Side-chain swaps in a nanobody against a DUF192 protein

A tryptophan on a loop of the target, a DUF192 domain-containing protein from Elusimicrobiota, sits amid the side chains of the starting nanobody. All structures and binding effects here are predicted by computation, and none is measured in the laboratory.

Target sequence: MKCTLKRTGEVLAKEVEIANTYFTRLKGLMFRRGLEPGKGLLLDPCPQIHTCFMRFNIDAVFFNKDGLVLYVAEQMKPWRFGRFVRGSRYTLELPGGTLAGRVKKGDEVLLS

Starting nanobody: QVQLQESGGGLVQAGGSLRLSCAASGSISSIDAMGWYRQAPGKEREFVATIESDGSTNYADSVKGRFTISRDNAKNTVYLQMNSLKPEDTAVYYCAVFSLNYGAHLILNIYWGQGTQVTVSS

A model of the two together, with the target as the first chain:
Amino acid sequence: MKCTLKRTGEVLAKEVEIANTYFTRLKGLMFRRGLEPGKGLLLDPCPQIHTCFMRFNIDAVFFNKDGLVLYVAEQMKPWRFGRFVRGSRYTLELPGGTLAGRVKKGDEVLLS
Amino acid sequence: QVQLQESGGGLVQAGGSLRLSCAASGSISSIDAMGWYRQAPGKEREFVATIESDGSTNYADSVKGRFTISRDNAKNTVYLQMNSLKPEDTAVYYCAVFSLNYGAHLILNIYWGQGTQVTVSS
């Protein structure tokens, strides 16, 4: 599964792993040394994230069931608590620096 | 019940040192990490430092080189040695204990201390 930005056609992640169980959502990227470029983790459902036990920075895109981006956090450092994003169904986690300002609230993303 | 007892806060002049301690007691299934967060008036709580059960440490950029986190596993106690203190380090410092419970599903419990005031005067 991949994630693309509808406005530009840019691929945000070529290979998206899905975390849709309580265990996989909570574990997320904890304890990993990194996430390869072009990879992402989709948390479903997920209106809020944390970076406890993480070993690298991430970029995070919060979007609703229709692909509308509600909030973007770039370069989120380990051991931080994210805000609750009202209306968010999904959170896509990417290696820190992947977004580089290309995705903003109000954009649309496509999972394919 | 889980109890966190913080100590070591106080008033200190800029350039001085303090050592914070936090002892964890009670019914904790595991202690996977311990750490410190701080909150200045009118600001959100911010990360200071953590130490994991394997000894791995992480520091906020603003305190690297000045603060050292350490742990006494036998006493379930975490310490924060704070050197070269600056007025911007003034805050309430909170101990945090991170406990992962593995059962039918993974649970992360976070326990917070009551906080200890650190005041750094110029």
């Amino acid at each position: 599964m991949k994630c693309t930005l509808k406005r530009t056609g840019e691929v945000l992640a070529k290979e998206v792993e899905i975390a849709n169980t309580y265990f996989t959502r909570l574990k997320g990227l904890m304890f990993r040394r990194g996430l390869e470029p072009g990879k992402g983790l989709l948390l479903d459902p997920c209106p809020q994230i944390h970076t406890c036990f993480m070993r690298f920075n991430i970029d995070a895109v919060f979007f609703n069931k229709d692909g509308l981006v509600l909030y973007v956090a770039e370069q989120m450092k380990p051991w931080r608590f994210g805000r609750f994003v009202r209306g968010s169904r999904y959170t896509l986690e990417l290696p820190g620096g992947t977004l580089a300002g290309r995705v903003k609230k109000g954009d649309e993303v496509l999972l394919s | 019940q889980v109890q966190l007892q913080e100590s070591g806060g106080g008033l200190v002049q800029a350039g001085g040192s303090l050592r914070l301690s936090c002892a964890a007691s009670g019914s904790i299934s595991s202690i996977d990490a311990m750490g410190w967060y701080r909150q200045a008036p009118g600001k959100e709580r911010e990360f200071v430092a953590t130490i994991e059960s394997d000894g791995s440490t992480n520091y906020a950029d603003s305190v690297k080189g000045r603060f050292t986190i350490s742990r006494d596993n036998a006493k379930n106690t975490v310490y924060l040695q704070m050197n070269s203190l600056k007025p911007e380090d003034t805050a309430v410092y909170y101990c945090a204990v991170f406990s992962l419970n593995y059962g039918a599903h993974l649970i992360l419990n976070i326990y917070w201390g009551q906080g200890t005031q650190v005041t750094v005067s110029s």

Numbering runs sequentially along each chain and follows no antibody scheme. The tryptophan is target W79, whose loop also carries K77, R80 and F81. The site further includes the target's loop residues M30, F31, H50, C52, F53 and R55, and helical Y22, F23, L26 and K27. Every swap is in the binder and is judged against the working design, the best so far.

Step 1. L106N/I107T changes CDR3, where L106 rests on target F23, L26 and K27, and I107 grazes Y22 and L26. Predicted affinity rises, and both swaps enter the working design. N106 lies against target Y22, F23 and L26, while T107 only brushes L26. Binder Y102 gains contact with target F23 and L26, and binder E52 with F53. The more polar pair may let the loop settle with Y102 on the helix, though neither swap can be credited alone.

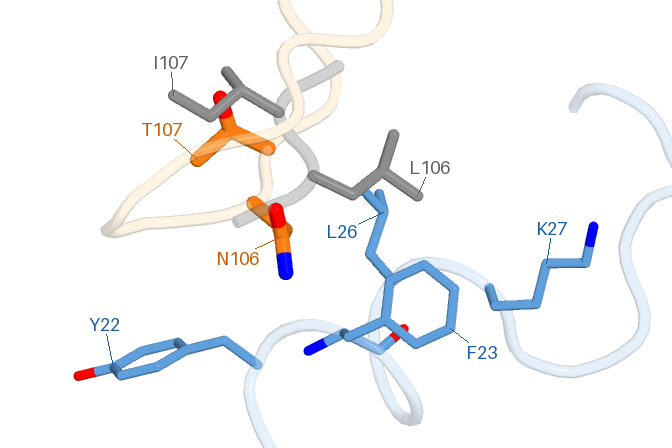
L106N/I107T beside target Y22, F23, L26 and K27, with old side chains gray, new ones orange and target residues blue. In every panel, a dashed line is a polar contact in that particular model; the discussion ignores those that don't recur across predictions.

Step 2. T50R/N58P replaces two CDR2 residues that lie against target W79, with T50 also hydrogen-bonding to it. Predicted binding is far weaker. No reliable pose emerges, so the new contacts are unknown. Arginine may be too long for the space beside the indole ring, and proline may distort the strand.

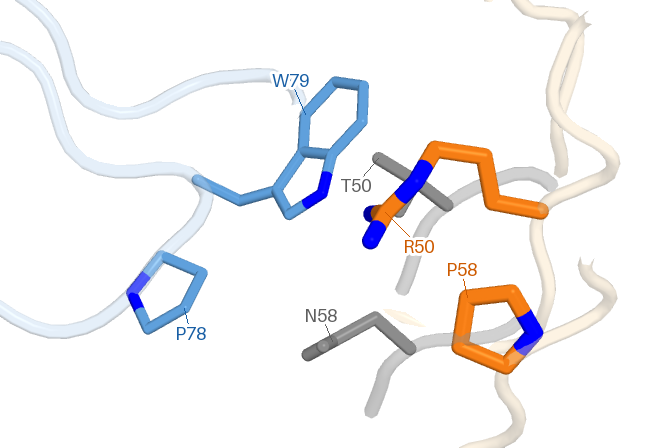
T50R/N58P with target P78 and W79.

Step 3. L100W enlarges a CDR3 leucine that touches target L26, F31 and F53. The swap is computed to be unfavorable. W100 reaches M30 but leaves F53, which binder L108 now meets. Binder Y102 loses target F23 and L26, and N106 loses L26, suggesting that the large ring displaces its neighbors from the helix.

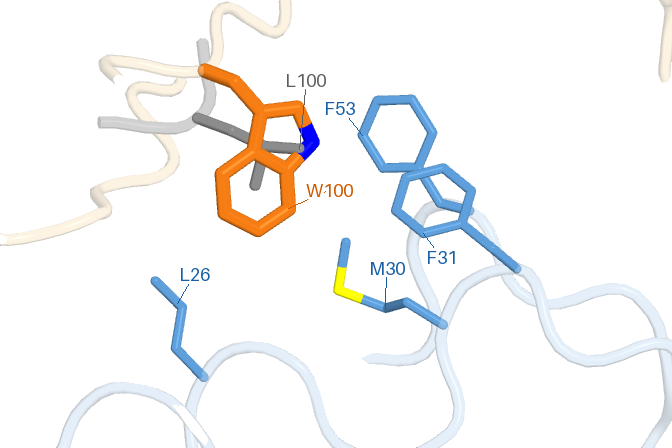
L100W with target L26, M30, F31 and F53.

Step 4. Y102R/L108Y alters CDR3, where Y102 covers target F23 and L26, and L108 meets H50 and C52. Predicted affinity falls. Y108 adds M30 and F53 to its contacts, but R102 finds no stable partner. Binder T107 settles on target L26 as N106 leaves it. Losing the ring over the hydrophobic helix face plausibly outweighs the added packing, although the swaps are not separated.

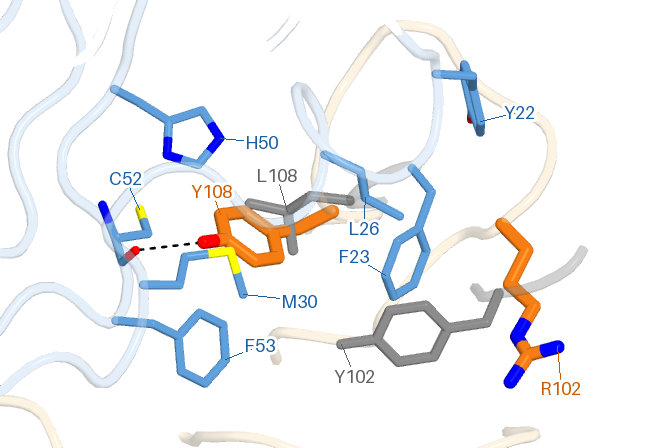
Y102R/L108Y with target Y22, F23, L26, M30, H50, C52 and F53.

Step 5. D32F/F98M changes D32 in CDR1, which leans on target F53, and F98 in CDR3, which spans C52, F53, W79 and F81. The pair is computed to be strongly unfavorable. F32 hardly reaches F53, M98 keeps only C52 and W79, and binder N106 slips off target L26. Flexible methionine probably fills this aromatic hollow less well than a flat ring, though F32 may share the blame.

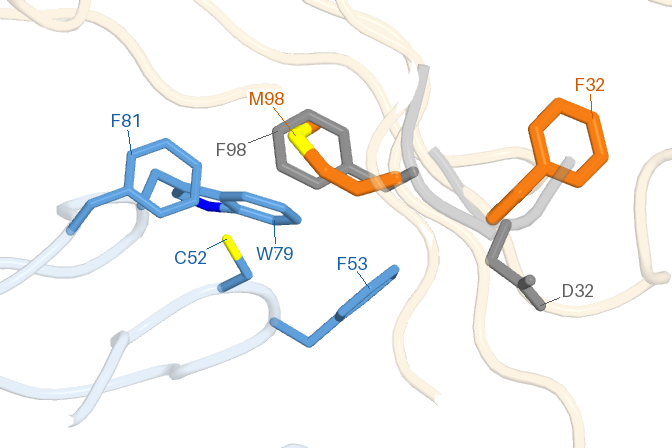
D32F/F98M with target C52, F53, W79 and F81.

Step 6. D32N/T50S makes conservative changes to the CDR1 aspartate on target F53 and the CDR2 threonine bonded to W79. Predicted affinity is essentially unchanged, and the working design stays as it is. N32 still touches F53, and S50 keeps both the packing and the hydrogen bond with W79. Neither the charge at 32 nor the methyl at 50 appears essential.

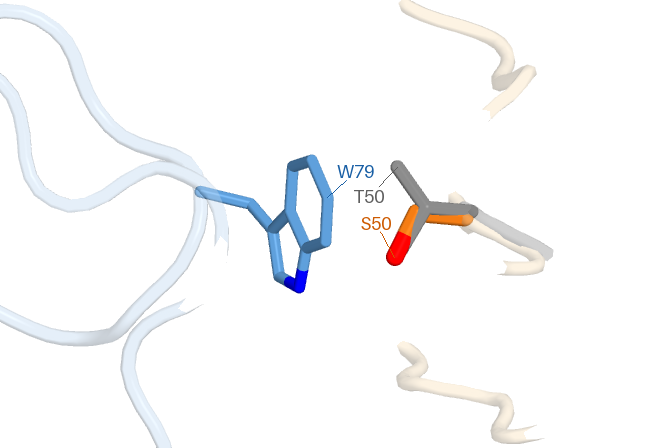
T50S with target W79.

Step 7. F98V/L100V shrinks two CDR3 residues, F98 against target C52, F53, W79 and F81, and L100 against L26, F31 and F53. Predicted binding is weaker. Each valine touches only F53, so these side chains seem too short to bridge the surrounding hydrophobic groups.

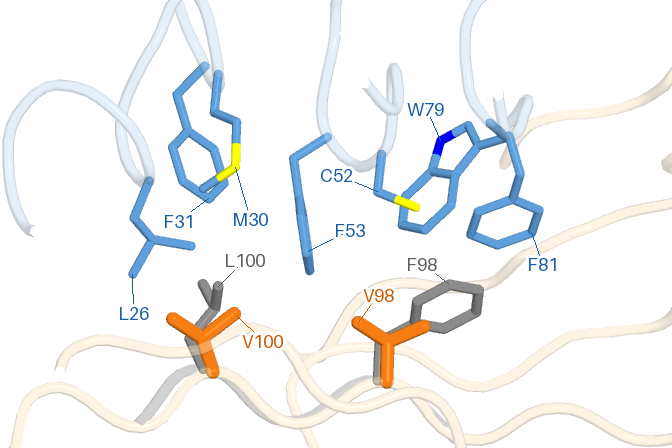
F98V/L100V with target L26, M30, F31, C52, F53, W79 and F81.

Step 8. L100Y puts a phenol ring in place of the CDR3 leucine on target L26, F31 and F53. Predicted affinity falls. Y100 touches L26 and M30 but misses both phenylalanines. Binder N106 gains a backbone hydrogen bond to target Y22, yet Y102 comes off F23 and L26, and E52 off F53. As with tryptophan, a bulky ring here seems to disrupt neighboring contacts.

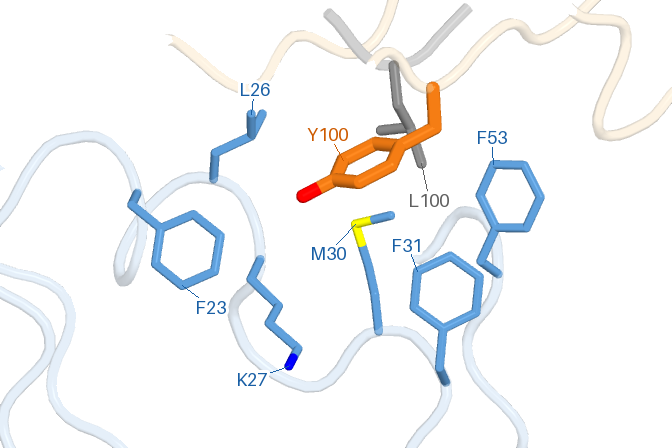
L100Y with target F23, L26, K27, M30, F31 and F53.

Step 9. S56R/Y102F changes a CDR2 serine with no lasting target contact and the CDR3 tyrosine on target F23 and L26. Predicted binding is stronger, and the working design takes both swaps. F102 keeps those partners and adds K27, while R56 lies against target R55 despite their like charges. Removing the hydroxyl may suit the nonpolar helix face, and arginines can stack, but the contribution of each is unknown.

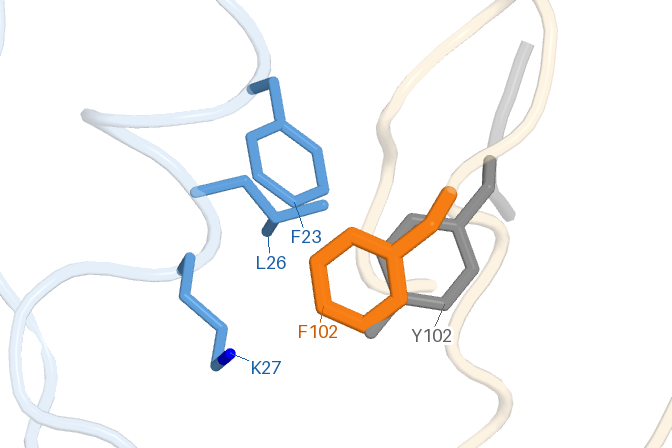
Y102F with target F23, L26 and K27.

Step 10. N101D adds a negative charge at a CDR3 position that only grazes target L26. The swap is computed to be favorable and is carried forward. D101 still barely meets L26, but binder F102 now reaches target F31. The benefit may come indirectly through loop shape, since D101's own contacts do not explain it.

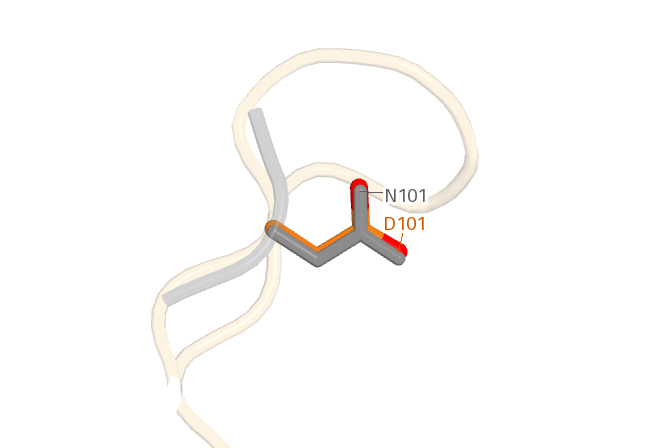
N101D, with no target residue near enough to be drawn.

Step 11. F98H/T107P alters CDR3, where F98 now sits against target C52, F53 and W79, and T107 brushes L26. Predicted affinity falls sharply. H98 keeps the same partners, and P107 touches Y22 and L26. However, binder F102 loses target F31, and N106 loses Y22 and F23. Proline may bend the loop unhelpfully, or polar histidine may fit poorly in the hydrophobic hollow.

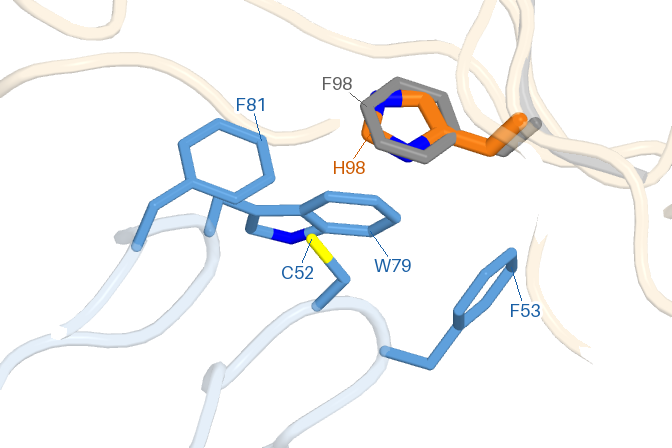
F98H with target C52, F53, W79 and F81.

Step 12. D32F/L100W places large rings at CDR1 D32, on target F53, and CDR3 L100, now on L26, M30, F31 and F53. Predicted binding is much weaker. F32 and binder L108 touch F53, but W100 retains only L26 and M30. Binder F102 leaves target F23 and L26, and T50 loses its hydrogen bond to W79. This resembles the crowding inferred in step 3, possibly compounded by F32.

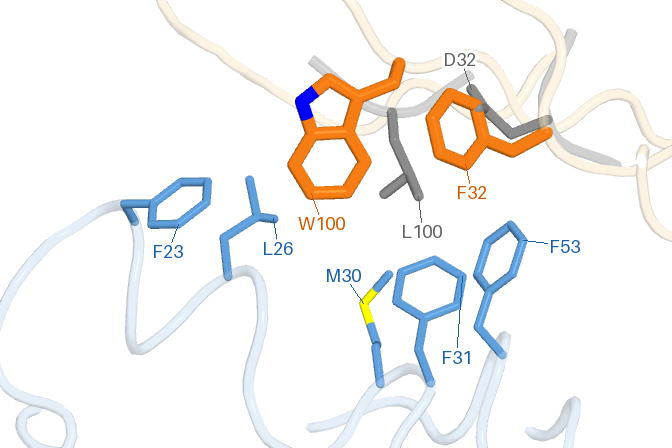
D32F/L100W with target F23, L26, M30, F31 and F53.

Step 13. L108H/I110F replaces the CDR3 residues that contact target H50 and C52 (L108) and F81 (I110). The result is computed to be highly unfavorable. F110 spreads over all three, while H108 has no steady partner. Binder F102 loses target F31, and N106 loses Y22 and F23. The larger F110 may take over the space of residue 108, or histidine may simply anchor the loop poorly.

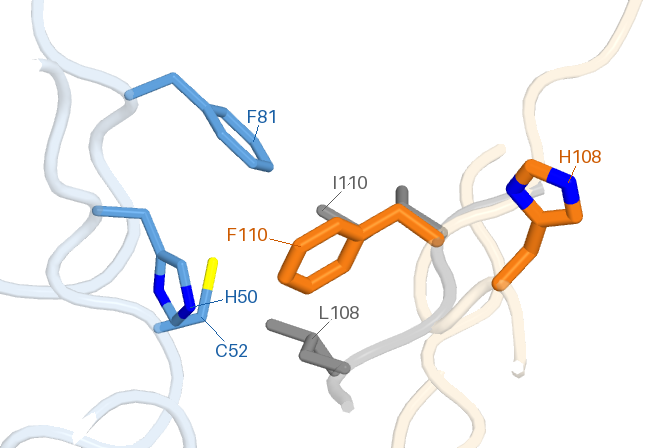
L108H/I110F with target H50, C52 and F81, the old binder laid onto the new pose.

Step 14. F98L removes the CDR3 ring that meets target C52, F53 and W79. Predicted affinity falls. L98 touches the same residues, but binder T50 loses its hydrogen bond to W79 and F102 loses F31. This lone swap suggests that hydrophobicity is not enough, and that phenylalanine's shape helps keep the wider interface aligned.

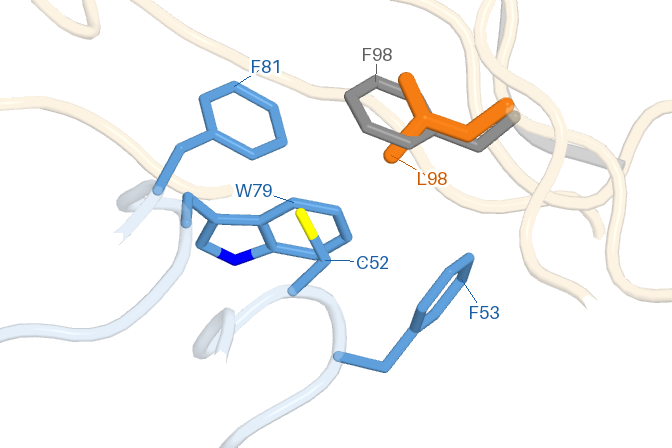
F98L with target C52, F53, W79 and F81.

Step 15. L108N substitutes an amide for the CDR3 leucine on target H50 and C52. Predicted binding is far weaker. N108 abandons both and merely grazes L26, while binder N106 loses target F23. The two side chains are similar in size, so leucine's nonpolar character is probably what holds this part of the loop down.

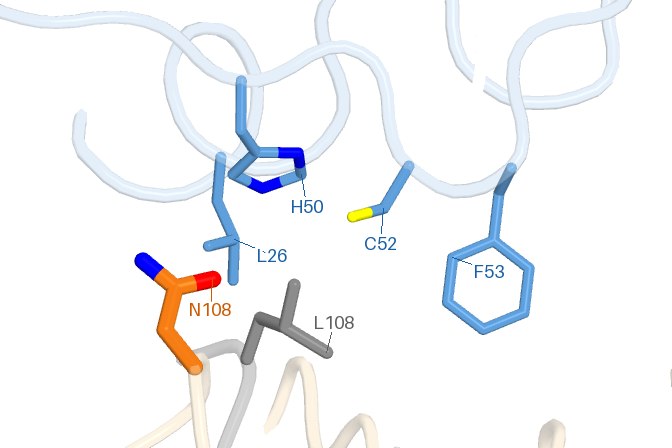
L108N with target L26, H50, C52 and F53.

Step 16. R56Y/N106L replaces the CDR2 arginine beside target R55 and restores leucine in CDR3, where N106 touches Y22 and F23. Predicted affinity falls steeply. Y56 rests on R55, which gains a salt bridge from binder D54, and binder H105 meets target Y22. L106 returns to F23, L26 and K27, and binder F102 loses exactly those partners. Positions 102 and 106 thus appear to compete for one patch, though Y56 may also contribute.

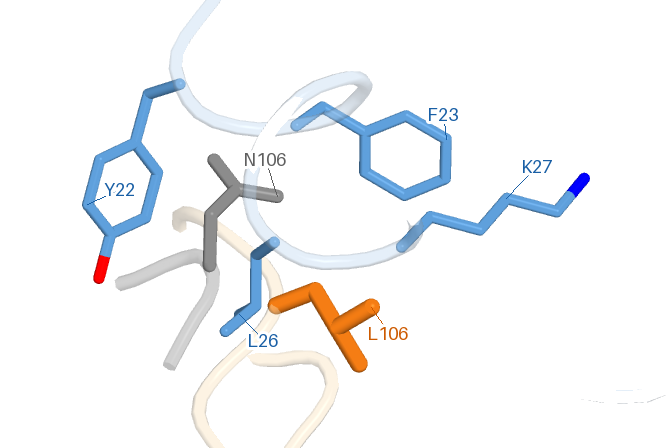
N106L with target Y22, F23, L26 and K27.

The best design overall is the working design from step 10, carrying S56R/N101D/Y102F/L106N/I107T. Its predicted binding is far stronger than that of the start, and its interface is modelled with confidence.

Final nanobody: QVQLQESGGGLVQAGGSLRLSCAASGSISSIDAMGWYRQAPGKEREFVATIESDGRTNYADSVKGRFTISRDNAKNTVYLQMNSLKPEDTAVYYCAVFSLDFGAHNTLNIYWGQGTQVTVSS

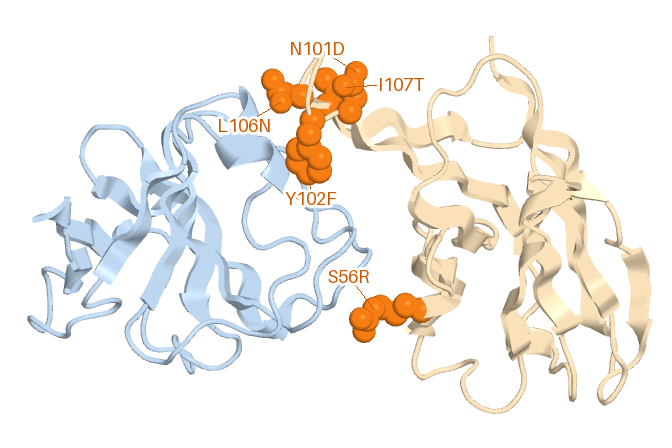
The final complex, with the target pale blue, the binder pale orange and side chains that differ from the start as orange spheres.

Against this target, the predictions favor a closely fitted hydrophobic CDR3. Phenylalanine at binder 98 suits target C52, F53 and W79. Leucine at 100 bridges L26, M30, F31 and F53, and leucine at 108 covers H50 and C52. The target's helix face is best served by phenylalanine at binder 102, in a loop with D101, N106 and T107.

Around target W79, the predictions favor a small hydroxyl side chain at binder 50, within the setting of A33, F47, E52 and N58. Binder 32 tolerates aspartate or asparagine, and R56 is accommodated beside target R55. The final model also keeps salt bridges from binder E52 to target R55 and from D61 to K77, a hydrogen bond from Y37 to the W79 backbone, and Y37, I110 and W112 against F81, although none of these is tested alone.

The predictions disfavor large rings at binder 100, a polar residue at 108 and replacement of F98. Arginine at 50 or 102, phenylalanine at 32 or 110, proline at 58 or 107, and Y56 with L106 also merit caution, with the evidence coming only from paired swaps. Above all, they favor side chains that leave their neighbors' contacts intact, since extra packing at one position often accompanies losses elsewhere.